On the target, the binder covers a patch with two characters: an acidic helical face rich in glutamate, and beside it a strand-and-loop surface where glycines, alanines, prolines, an isoleucine and a phenylalanine offer greasy contact and exposed backbone. The target is the Mrr-like N-terminal domain-containing protein from Poribacteria bacterium, a restriction system protein. Both the complexes and the verdicts on binding below are computed, not measured at the bench.

Target sequence: MDNPHKYVGLPFTPLMAQELILELFGGQAAGKEEIAGIVEETHLKRGGNQPRSLQHPITRALTLLKQTGLAENPIPGFWSIRSNKSEDVGKD

Starting binder, a three-helix minibinder: SSEEKAKRRIKKRFDMAAYIIDYILKRIDEKKISEKKKKEFKEKLEDISERIKEMKKSGASIEEQREFIKEIRQELLEIHKEVESQ

This is the structural model for those sequences.
């Protein structure tokens, strides 16, 4: 069971979106709308505040993940997310 | 309902797969790829399209459809990568 209190009272931010994208979609490929919907649902299930804007934080998060080599956008609207397994985090 | 939400999400995922297939077909036509390679790529995409049709008719559970979609997404990404490497 997810920690239902992890985001209690917290807004939805690009940093939180990055963490959720990696957690929920690591090693997978998905459409941006799919990512946004599932990330929002998880944020709310963990007690987070209703986002004022969903698309802006998701777009910012995906862009930042791409810039750091953790995501790719090979086809418009469709994203491939790096695995968050320990073998991918072998650098200190 | 939770079941209706899951069905709508699955439908959108199939729509996305169809979009991806059309996108790759466009890229194949835009690149200078040998006719032999074009045929090979198009046959792979045609196979995936037929498998999608069969899955939609199959009466498969939502979970079975989710696993199928994950599989074809990886196949489509690999085909796209090969097309772009030409």
């Amino acid at each position: 069971m997810d920690n239902p209190h992890k985001y209690v009272g917290l807004p939805f931010t690009p940093l939180m979106a990055q963490e959720l994208i990696l957690e929920l979609f690591g090693g997978q490929a998905a459409g941006k709308e799919e990512i946004a919907g599932i990330v929002e649902e998880t944020h709310l299930k963990r007690g987070g505040n209703q986002p004022r804007s969903l698309q802006h934080p998701i777009t910012r998060a995906l862009t930042l993940l791409k810039q750091t080599g953790l995501a790719e956008n090979p086809i418009p609207g469709f994203w491939s997310i790096r695995s968050n397994k320990s073998e991918d985090v072998g650098k200190d | 309902s939770s079941e209706e939400k899951a069905k709508r999400r699955i439908k959108k995922r199939f729509d996305m797969a169809a979009y991806i297939i059309d996108y790759i077909l466009k890229r194949i036509d835009e690149k200078k790829i040998s006719e032999k390679k074009k045929k090979e790529f198009k046959e792979k995409l045609e196979d995936i399209s037929e498998r999608i049709k069969e899955m939609k008719k199959s009466g498969a559970s939502i979970e079975e459809q989710r696993e199928f979609i994950k599989e074809i997404r990886q196949e489509l990404l690999e085909i796209h990568k090969e097309v772009e490497s030409q």

In the starting model, the binder's helix 1 supplied most of the contacts. K5 and R9 formed salt bridges with target E41, K12 with E33, and R13 with E34. Further along, M16, Y19, I20 and Y23 covered target I75, P76 and F78. Helix 3 added R73, which reached target A29 and E34, plus L77 and H80 over P74 and its neighbors. Each variant below is compared with the incumbent, meaning the best design up to that point.

### Variant 1: K12→L with Y23→Q

Mutant K12→L, Y23→Q; the target binding was predicted to be strongly diminished. Both positions are on helix 1. K12 had a salt bridge with target E33, and L12 kept only a marginal contact there. Y23 had lain against target I75 and P76, while Q23 kept just I75. A likely factor is that uncharged leucine cannot pair with a glutamate, but the two mutations came together, so the blame can't be divided. The starting design stayed the incumbent.

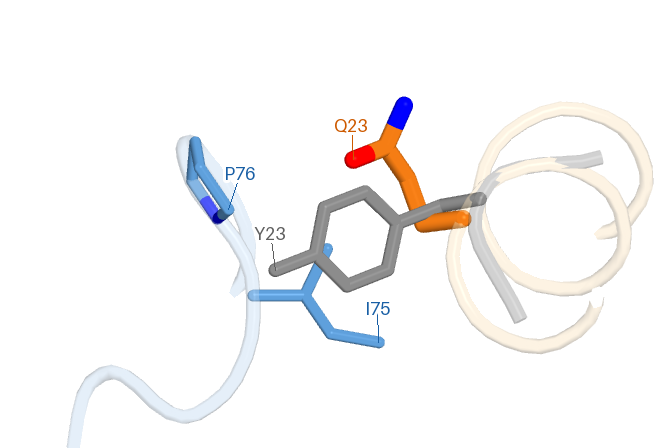
Close-up of Y23→Q, with the old side chain in gray, the new one in orange, and target residues I75 and P76 in blue. Only one of the repeated predictions is pictured each time, with dashes for its possible hydrogen bonds; the discussion ignores those that don't recur across predictions.

### Variant 2: R73→L

R73→L — predicted call: worse. On helix 3, R73 had hydrogen-bonded to the backbone of target A29, formed a salt bridge with E34 and rested against F78. L73 kept only the F78 contact. New contacts from binder K70 to target Q28 and from Q74 to the backbone of G27 didn't rescue it. The probable reason is that leucine's nonpolar side chain can make neither the hydrogen bond nor the salt bridge. The incumbent was unchanged.

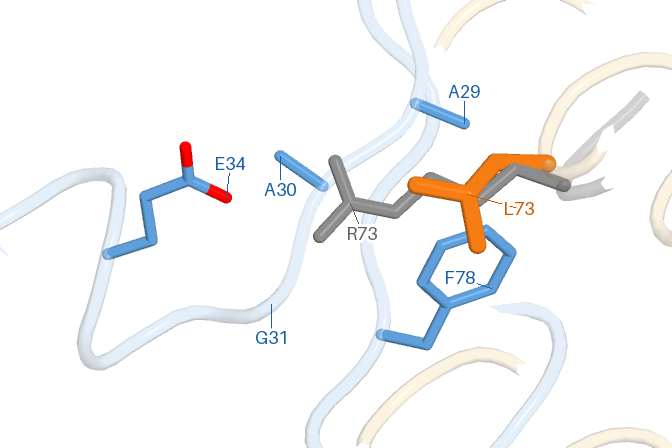
Close-up of R73→L, with target residues A29, A30, G31, E34 and F78.

### Variant 3: L77→F

L77→F is likely a serious setback, according to the prediction. L77, on helix 3, had sat against target P74 and F78. F77 held both and added A29 and S80, so on paper it touched more of the target. The contacts therefore don't explain the result, and a longer contact list is clearly no guarantee of a better predicted binder. The incumbent stayed put.

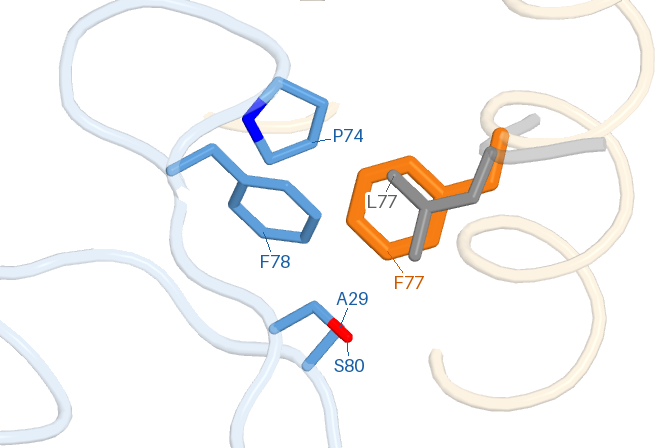
Close-up of L77→F, with target residues A29, P74, F78 and S80.

### Variant 4: Y23→L

From what the model says, Y23→L likely diminishes binding, and by a large margin. This was a single mutation at the helix 1 position that covers target I75 and P76. With leucine there, the model no longer placed the binder reliably, so no contacts can be read for L23. Leucine is greasy too, so greasiness alone seems not to be enough; the loss of tyrosine's aromatic ring may be what mattered. The starting design remained the incumbent.

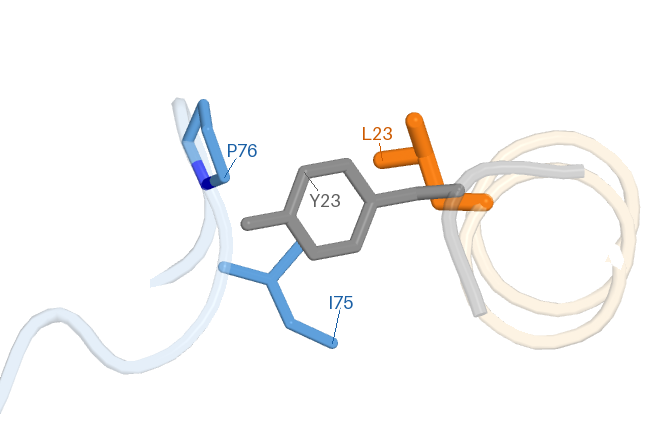
Close-up of Y23→L, with target residues I75 and P76.

### Variant 5: R13→A

Judged against the incumbent, the R13→A variant's predicted hold on the target was firmer. R13, on helix 1, had packed against target E34 and formed a salt bridge with it. A13 made no steady contact at all, while binder R73 picked up a contact with target A30. Losing a salt bridge and gaining is not what the contacts would suggest. One possible reading is that R73, which still paired with E34, made the second positive charge dispensable. R13→A became the new incumbent.

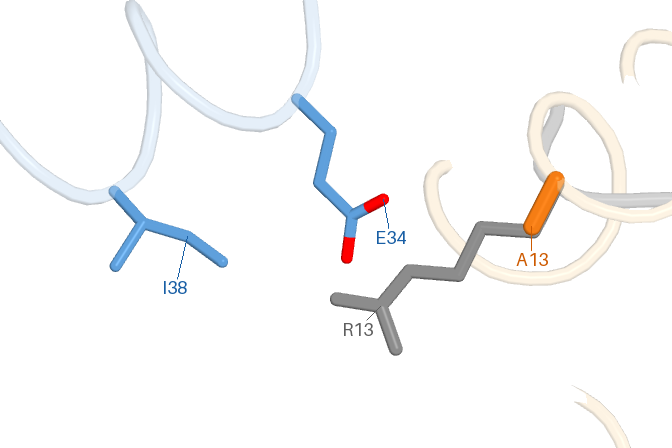
Close-up of R13→A, with target residues E34 and I38.

### Variant 6: M55→A

Of the two, the incumbent and the M55→A variant, the better predicted binder of the target was neither. M55 is on helix 2, and it had no steady target contact before or after the mutation. Trimming a side chain that doesn't meet the target would plausibly leave the interface alone. The incumbent was kept.

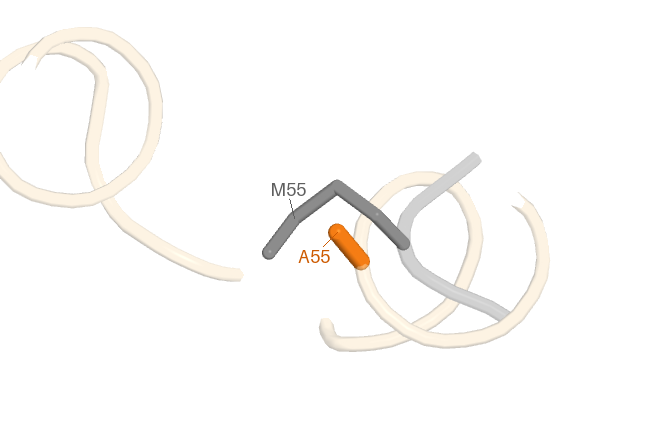
Close-up of M55→A, with no target residue close enough to be drawn.

### Variant 7: K12→M with Y23→H

Mutant K12→M, Y23→H; the target binding was predicted to be diminished. M12 still lay against target E33 but lost K12's salt bridge, as an uncharged side chain must. H23 still touched both I75 and P76, as Y23 had. The lost charge pairing is the visible difference, though histidine is also smaller and more polar than tyrosine, and the pair doesn't separate the two effects. The incumbent, with R13→A, stood.

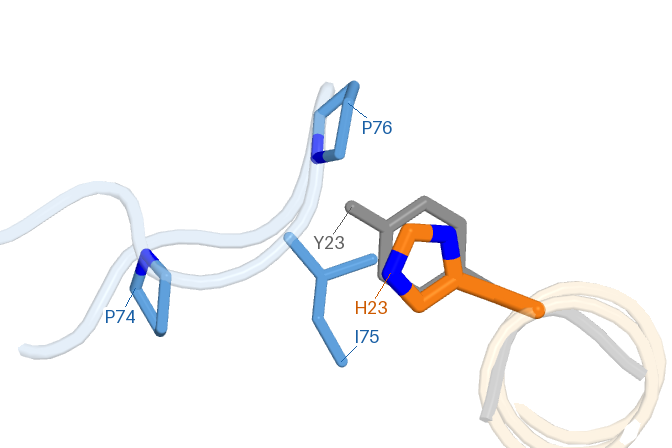
Close-up of Y23→H, with target residues P74, I75 and P76.

### Variant 8: R9→N with H80→K

R9→N, H80→K — predicted call: much worse. On helix 1, R9 had a salt bridge with target E41 and a hydrogen bond to the backbone of G37; N9 kept no steady contact. On helix 3, H80 had sat against P74 and I75. K80 kept I75 and swapped the P74 packing for a hydrogen bond to that residue's backbone. Neutral, shorter asparagine can't replace arginine's charge pairing, which may have contributed, but neither mutation was isolated. The incumbent held.

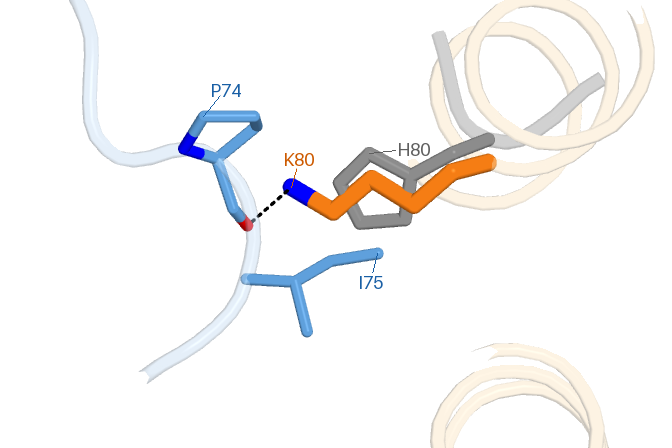
Close-up of H80→K, with target residues P74 and I75.

### Variant 9: K5→I

K5→I is likely a wash, by the model's estimate. K5, near the start of helix 1, had a salt bridge with target E41, and I5 made no steady contact. The loss appeared to cost nothing, perhaps because R9 was also paired with E41 in the incumbent. The incumbent was retained, lysine and all.

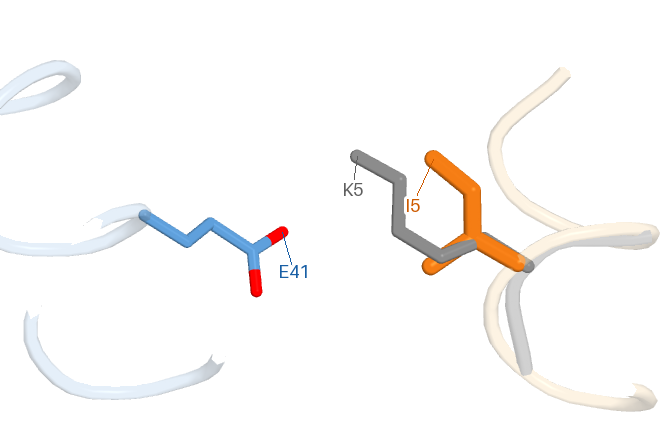
Close-up of K5→I, with target residue E41.

### Variant 10: I20→V with R73→N

From what the model says, I20→V with R73→N likely enhances binding. V20, on helix 1, kept I20's contacts with target I75 and F78. On helix 3, N73 kept the hydrogen bond to the backbone of A29 and the F78 contact, but gave up the salt bridge with E34. Elsewhere, R9 now packed against G37, M16 against G31 and L77 against A29, while K5 lost its salt bridge and Y19 its firm contacts. Asparagine is polar enough to keep the backbone hydrogen bond, which may be why it was tolerated. The gain belongs to the pair, and this became the new incumbent.

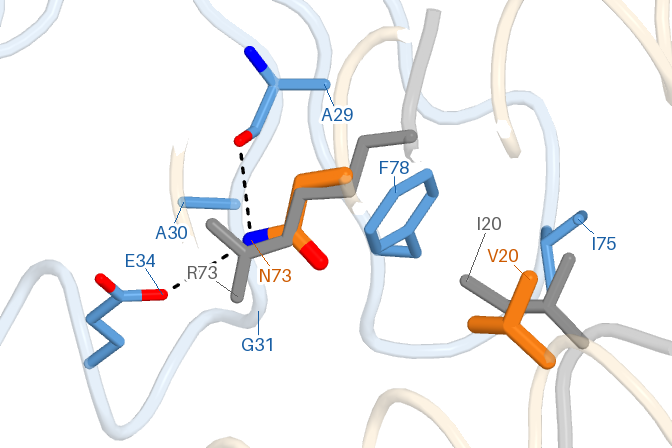
Close-up of R73→N and I20→V, with target residues A29, A30, G31, E34, I75 and F78.

### Variant 11: R9→H with H80→F

Judged against the incumbent, the R9→H, H80→F variant's predicted hold on the target was neither firmer nor looser. H9 stayed against target G37, where R9 had been, and F80 stayed against P74 and I75, as H80 had. One aromatic ring replacing another at position 80 plausibly preserves that contact. The incumbent carried on.

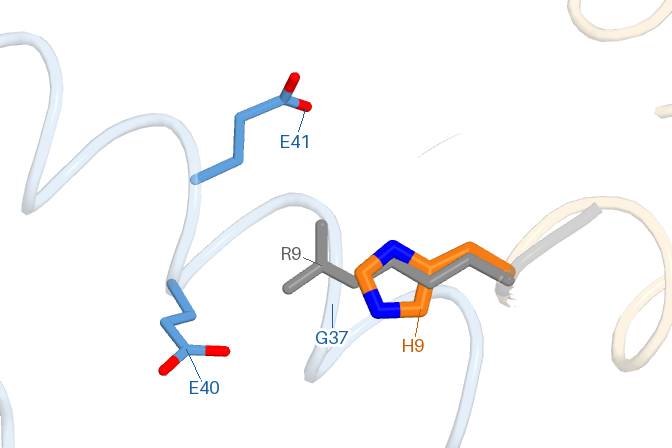
Close-up of R9→H, with target residues G37, E40 and E41.

### Variant 12: Y19→L with L77→E

Of the two, the incumbent and the Y19→L, L77→E variant, the better predicted binder of the target was the incumbent, by a wide margin. Y19 had only grazed I75 and P76, and L19 had no steady contact. At position 77, the glutamate still met A29 and gained a hydrogen bond to S80, yet M16 lost G31. Putting a negative charge where a greasy leucine had sat is a plausible cost, but the Y19 mutation came with it. No change to the incumbent.

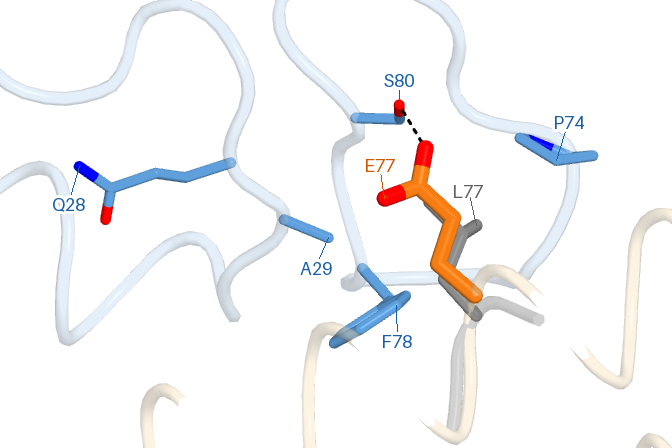
Close-up of L77→E, with target residues Q28, A29, P74, F78 and S80.

### Variant 13: K56→Q

Mutant K56→Q; the target binding was predicted to be preserved. K56 is on helix 2, and neither the lysine nor the glutamine had a steady target contact. Removing a charge that meets nothing on the target would be expected to matter little. The incumbent remained.

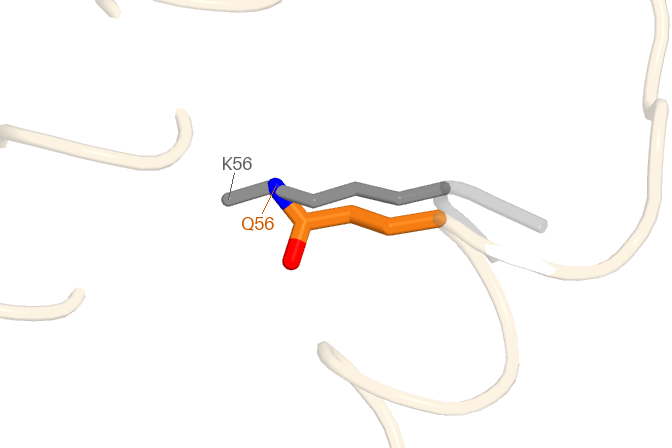
Close-up of K56→Q, with no target residue close enough to be drawn.

### Variant 14: A13→S with I24→V

A13→S, I24→V — predicted call: no difference. Both are on helix 1. S13 grazed target E34 just as A13 had. V24 had a weaker hold on I75 than I24, but Y19 regained contact with that same isoleucine, while M16 lost G31. Both substitutions are small changes in size, which fits the flat result. The incumbent stayed.

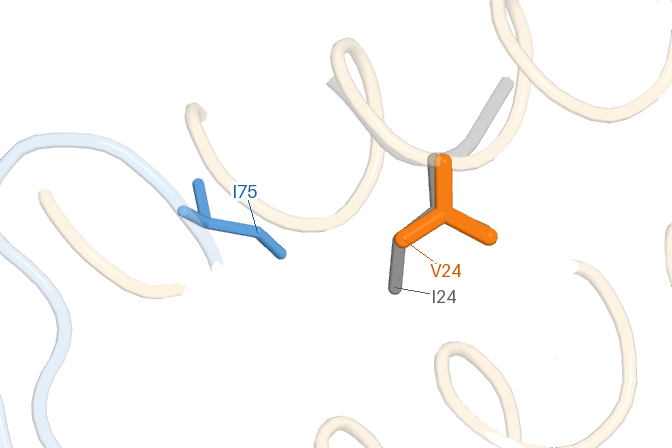
Close-up of I24→V, with target residue I75.

### Variant 15: L77→Y

L77→Y is likely a wash, again as a prediction. Y77 kept L77's contacts with target A29 and S80, then added P74 and a hydrogen bond to E72. Tyrosine can be both greasy and polar, which suits those neighbors, but the extra contacts brought no predicted gain. The earlier L77→F was judged in a different background, so the two aromatics can't be compared directly. The incumbent was kept.

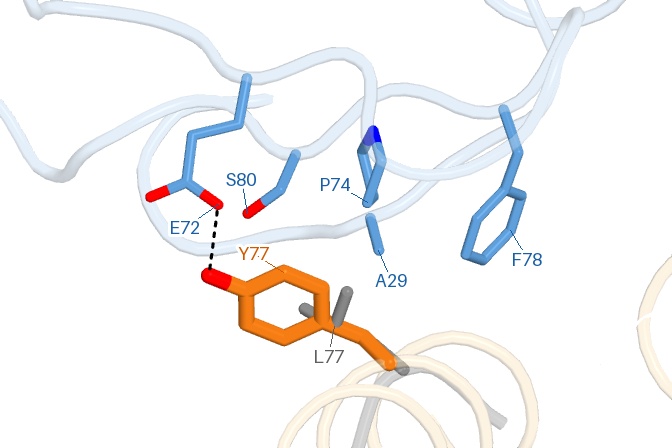
Close-up of L77→Y, with target residues A29, E72, P74, F78 and S80.

### Variant 16: R9→V

From what the model says, R9→V likely enhances binding. In the incumbent, R9 no longer had a salt bridge and simply lay against target G37. V9 kept G37 and added E34, while K12 settled against E33 and A13 against E34. With no charge pairing left to lose, a compact nonpolar side chain probably suits this close contact better. R9→V became the new incumbent.

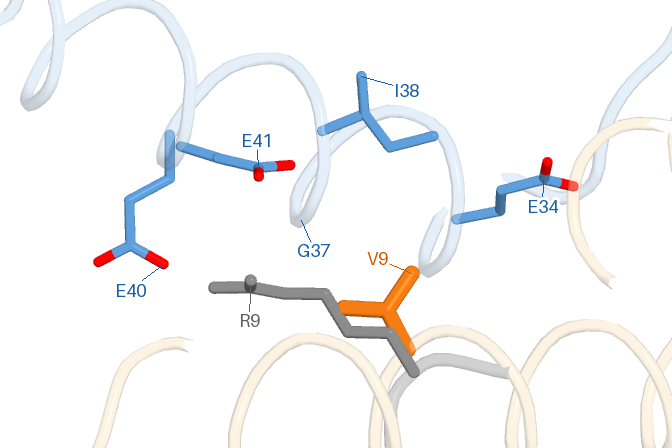
Close-up of R9→V, with target residues E34, G37, I38, E40 and E41.

### Variant 17: V9→I

Judged against the incumbent, the V9→I variant's predicted hold on the target was neither firmer nor looser. I9 kept V9's contacts with E34 and G37 and reached I38 as well. Isoleucine is valine with one more carbon, so similar behavior is unsurprising. The incumbent kept its valine.

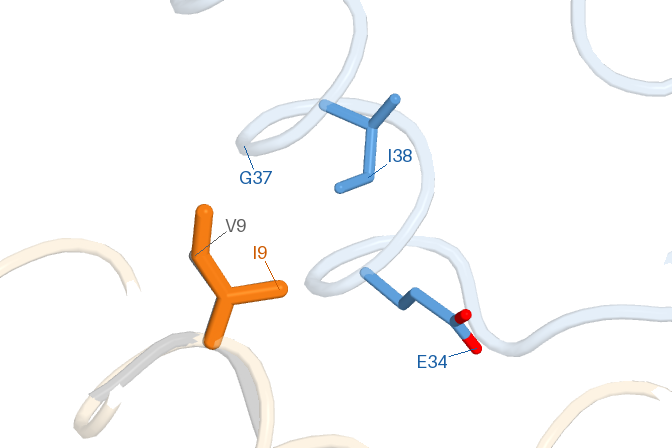
Close-up of V9→I, with target residues E34, G37 and I38.

### Variant 18: A13→E with L77→S

Of the two, the incumbent and the A13→E, L77→S variant, the better predicted binder of the target was the incumbent, by far. The model couldn't settle the variant on the target, so there are no new contacts to read. A13 had sat against target E34, where a glutamate would likely be repelled by like charge. L77 had covered A29, F78 and S80, and serine is smaller and more polar. Either could have done the damage. The incumbent survived.

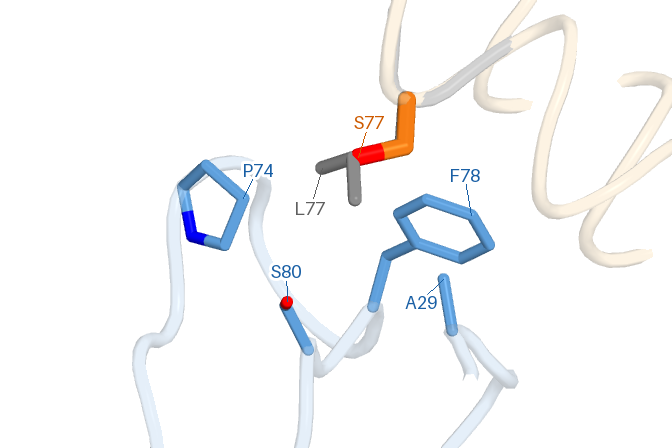
Close-up of L77→S, with the variant laid onto the earlier design's pose and target residues A29, P74, F78 and S80.

### Variant 19: L77→Y, in the newer background

Mutant L77→Y; the target binding was predicted to be preserved. This repeated an earlier mutation, now with V9 present. Y77 kept A29 and S80, gained P74 and contact with E72, including a hydrogen bond, but lost F78. That exchange may roughly balance, greasy contact for polar. The incumbent was unchanged.

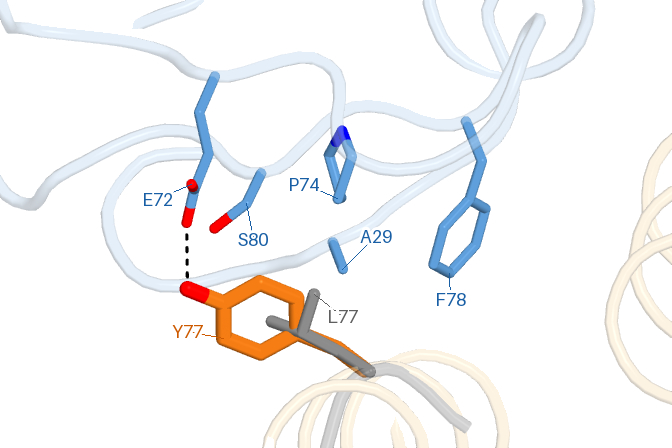
Close-up of L77→Y, with target residues A29, E72, P74, F78 and S80.

### The best design and what this target wants

The overall best was the R9→V variant, which also carries R13→A, I20→V and R73→N. It was predicted to bind far better than the starting design.

Final binder: SSEEKAKRVIKKAFDMAAYVIDYILKRIDEKKISEKKKKEFKEKLEDISERIKEMKKSGASIEEQREFIKEINQELLEIHKEVESQ

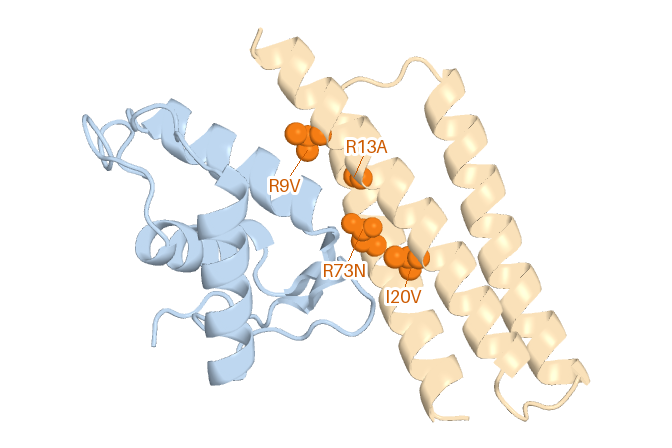
The whole final complex, with the target in pale blue, the binder in pale orange, and the side chains that differ from the start as orange spheres.

For the loop around target I75 and P76, the predictions favor keeping tyrosine at binder position 23: leucine alone was much worse, and glutamine and histidine fared badly in pairs that also changed K12. Lysine at 12, facing E33, looks worth keeping for the same reason, with the same doubt. At position 80, over P74 and I75, an aromatic ring seems suitable; lysine appeared only in a losing pair.

Against the backbone of A29, position 73 favors a polar side chain that can hydrogen-bond. Leucine failed there, while asparagine succeeded alongside I20→V. Position 77 favors leucine, with tyrosine an equal in later backgrounds. Phenylalanine did badly in the starting one, and glutamate and serine both came in losing pairs.

Along the acidic helix, more positive charge was not always better. Position 9 favors a compact greasy residue, valine or isoleucine, beside G37. Position 13 favors something small, alanine or serine, and a glutamate facing E34 is best avoided, though it was only tried together with L77→S. Positions 5, 55 and 56 looked tolerant of the single changes tried, so they are poor places to seek affinity and better suited to tuning other properties.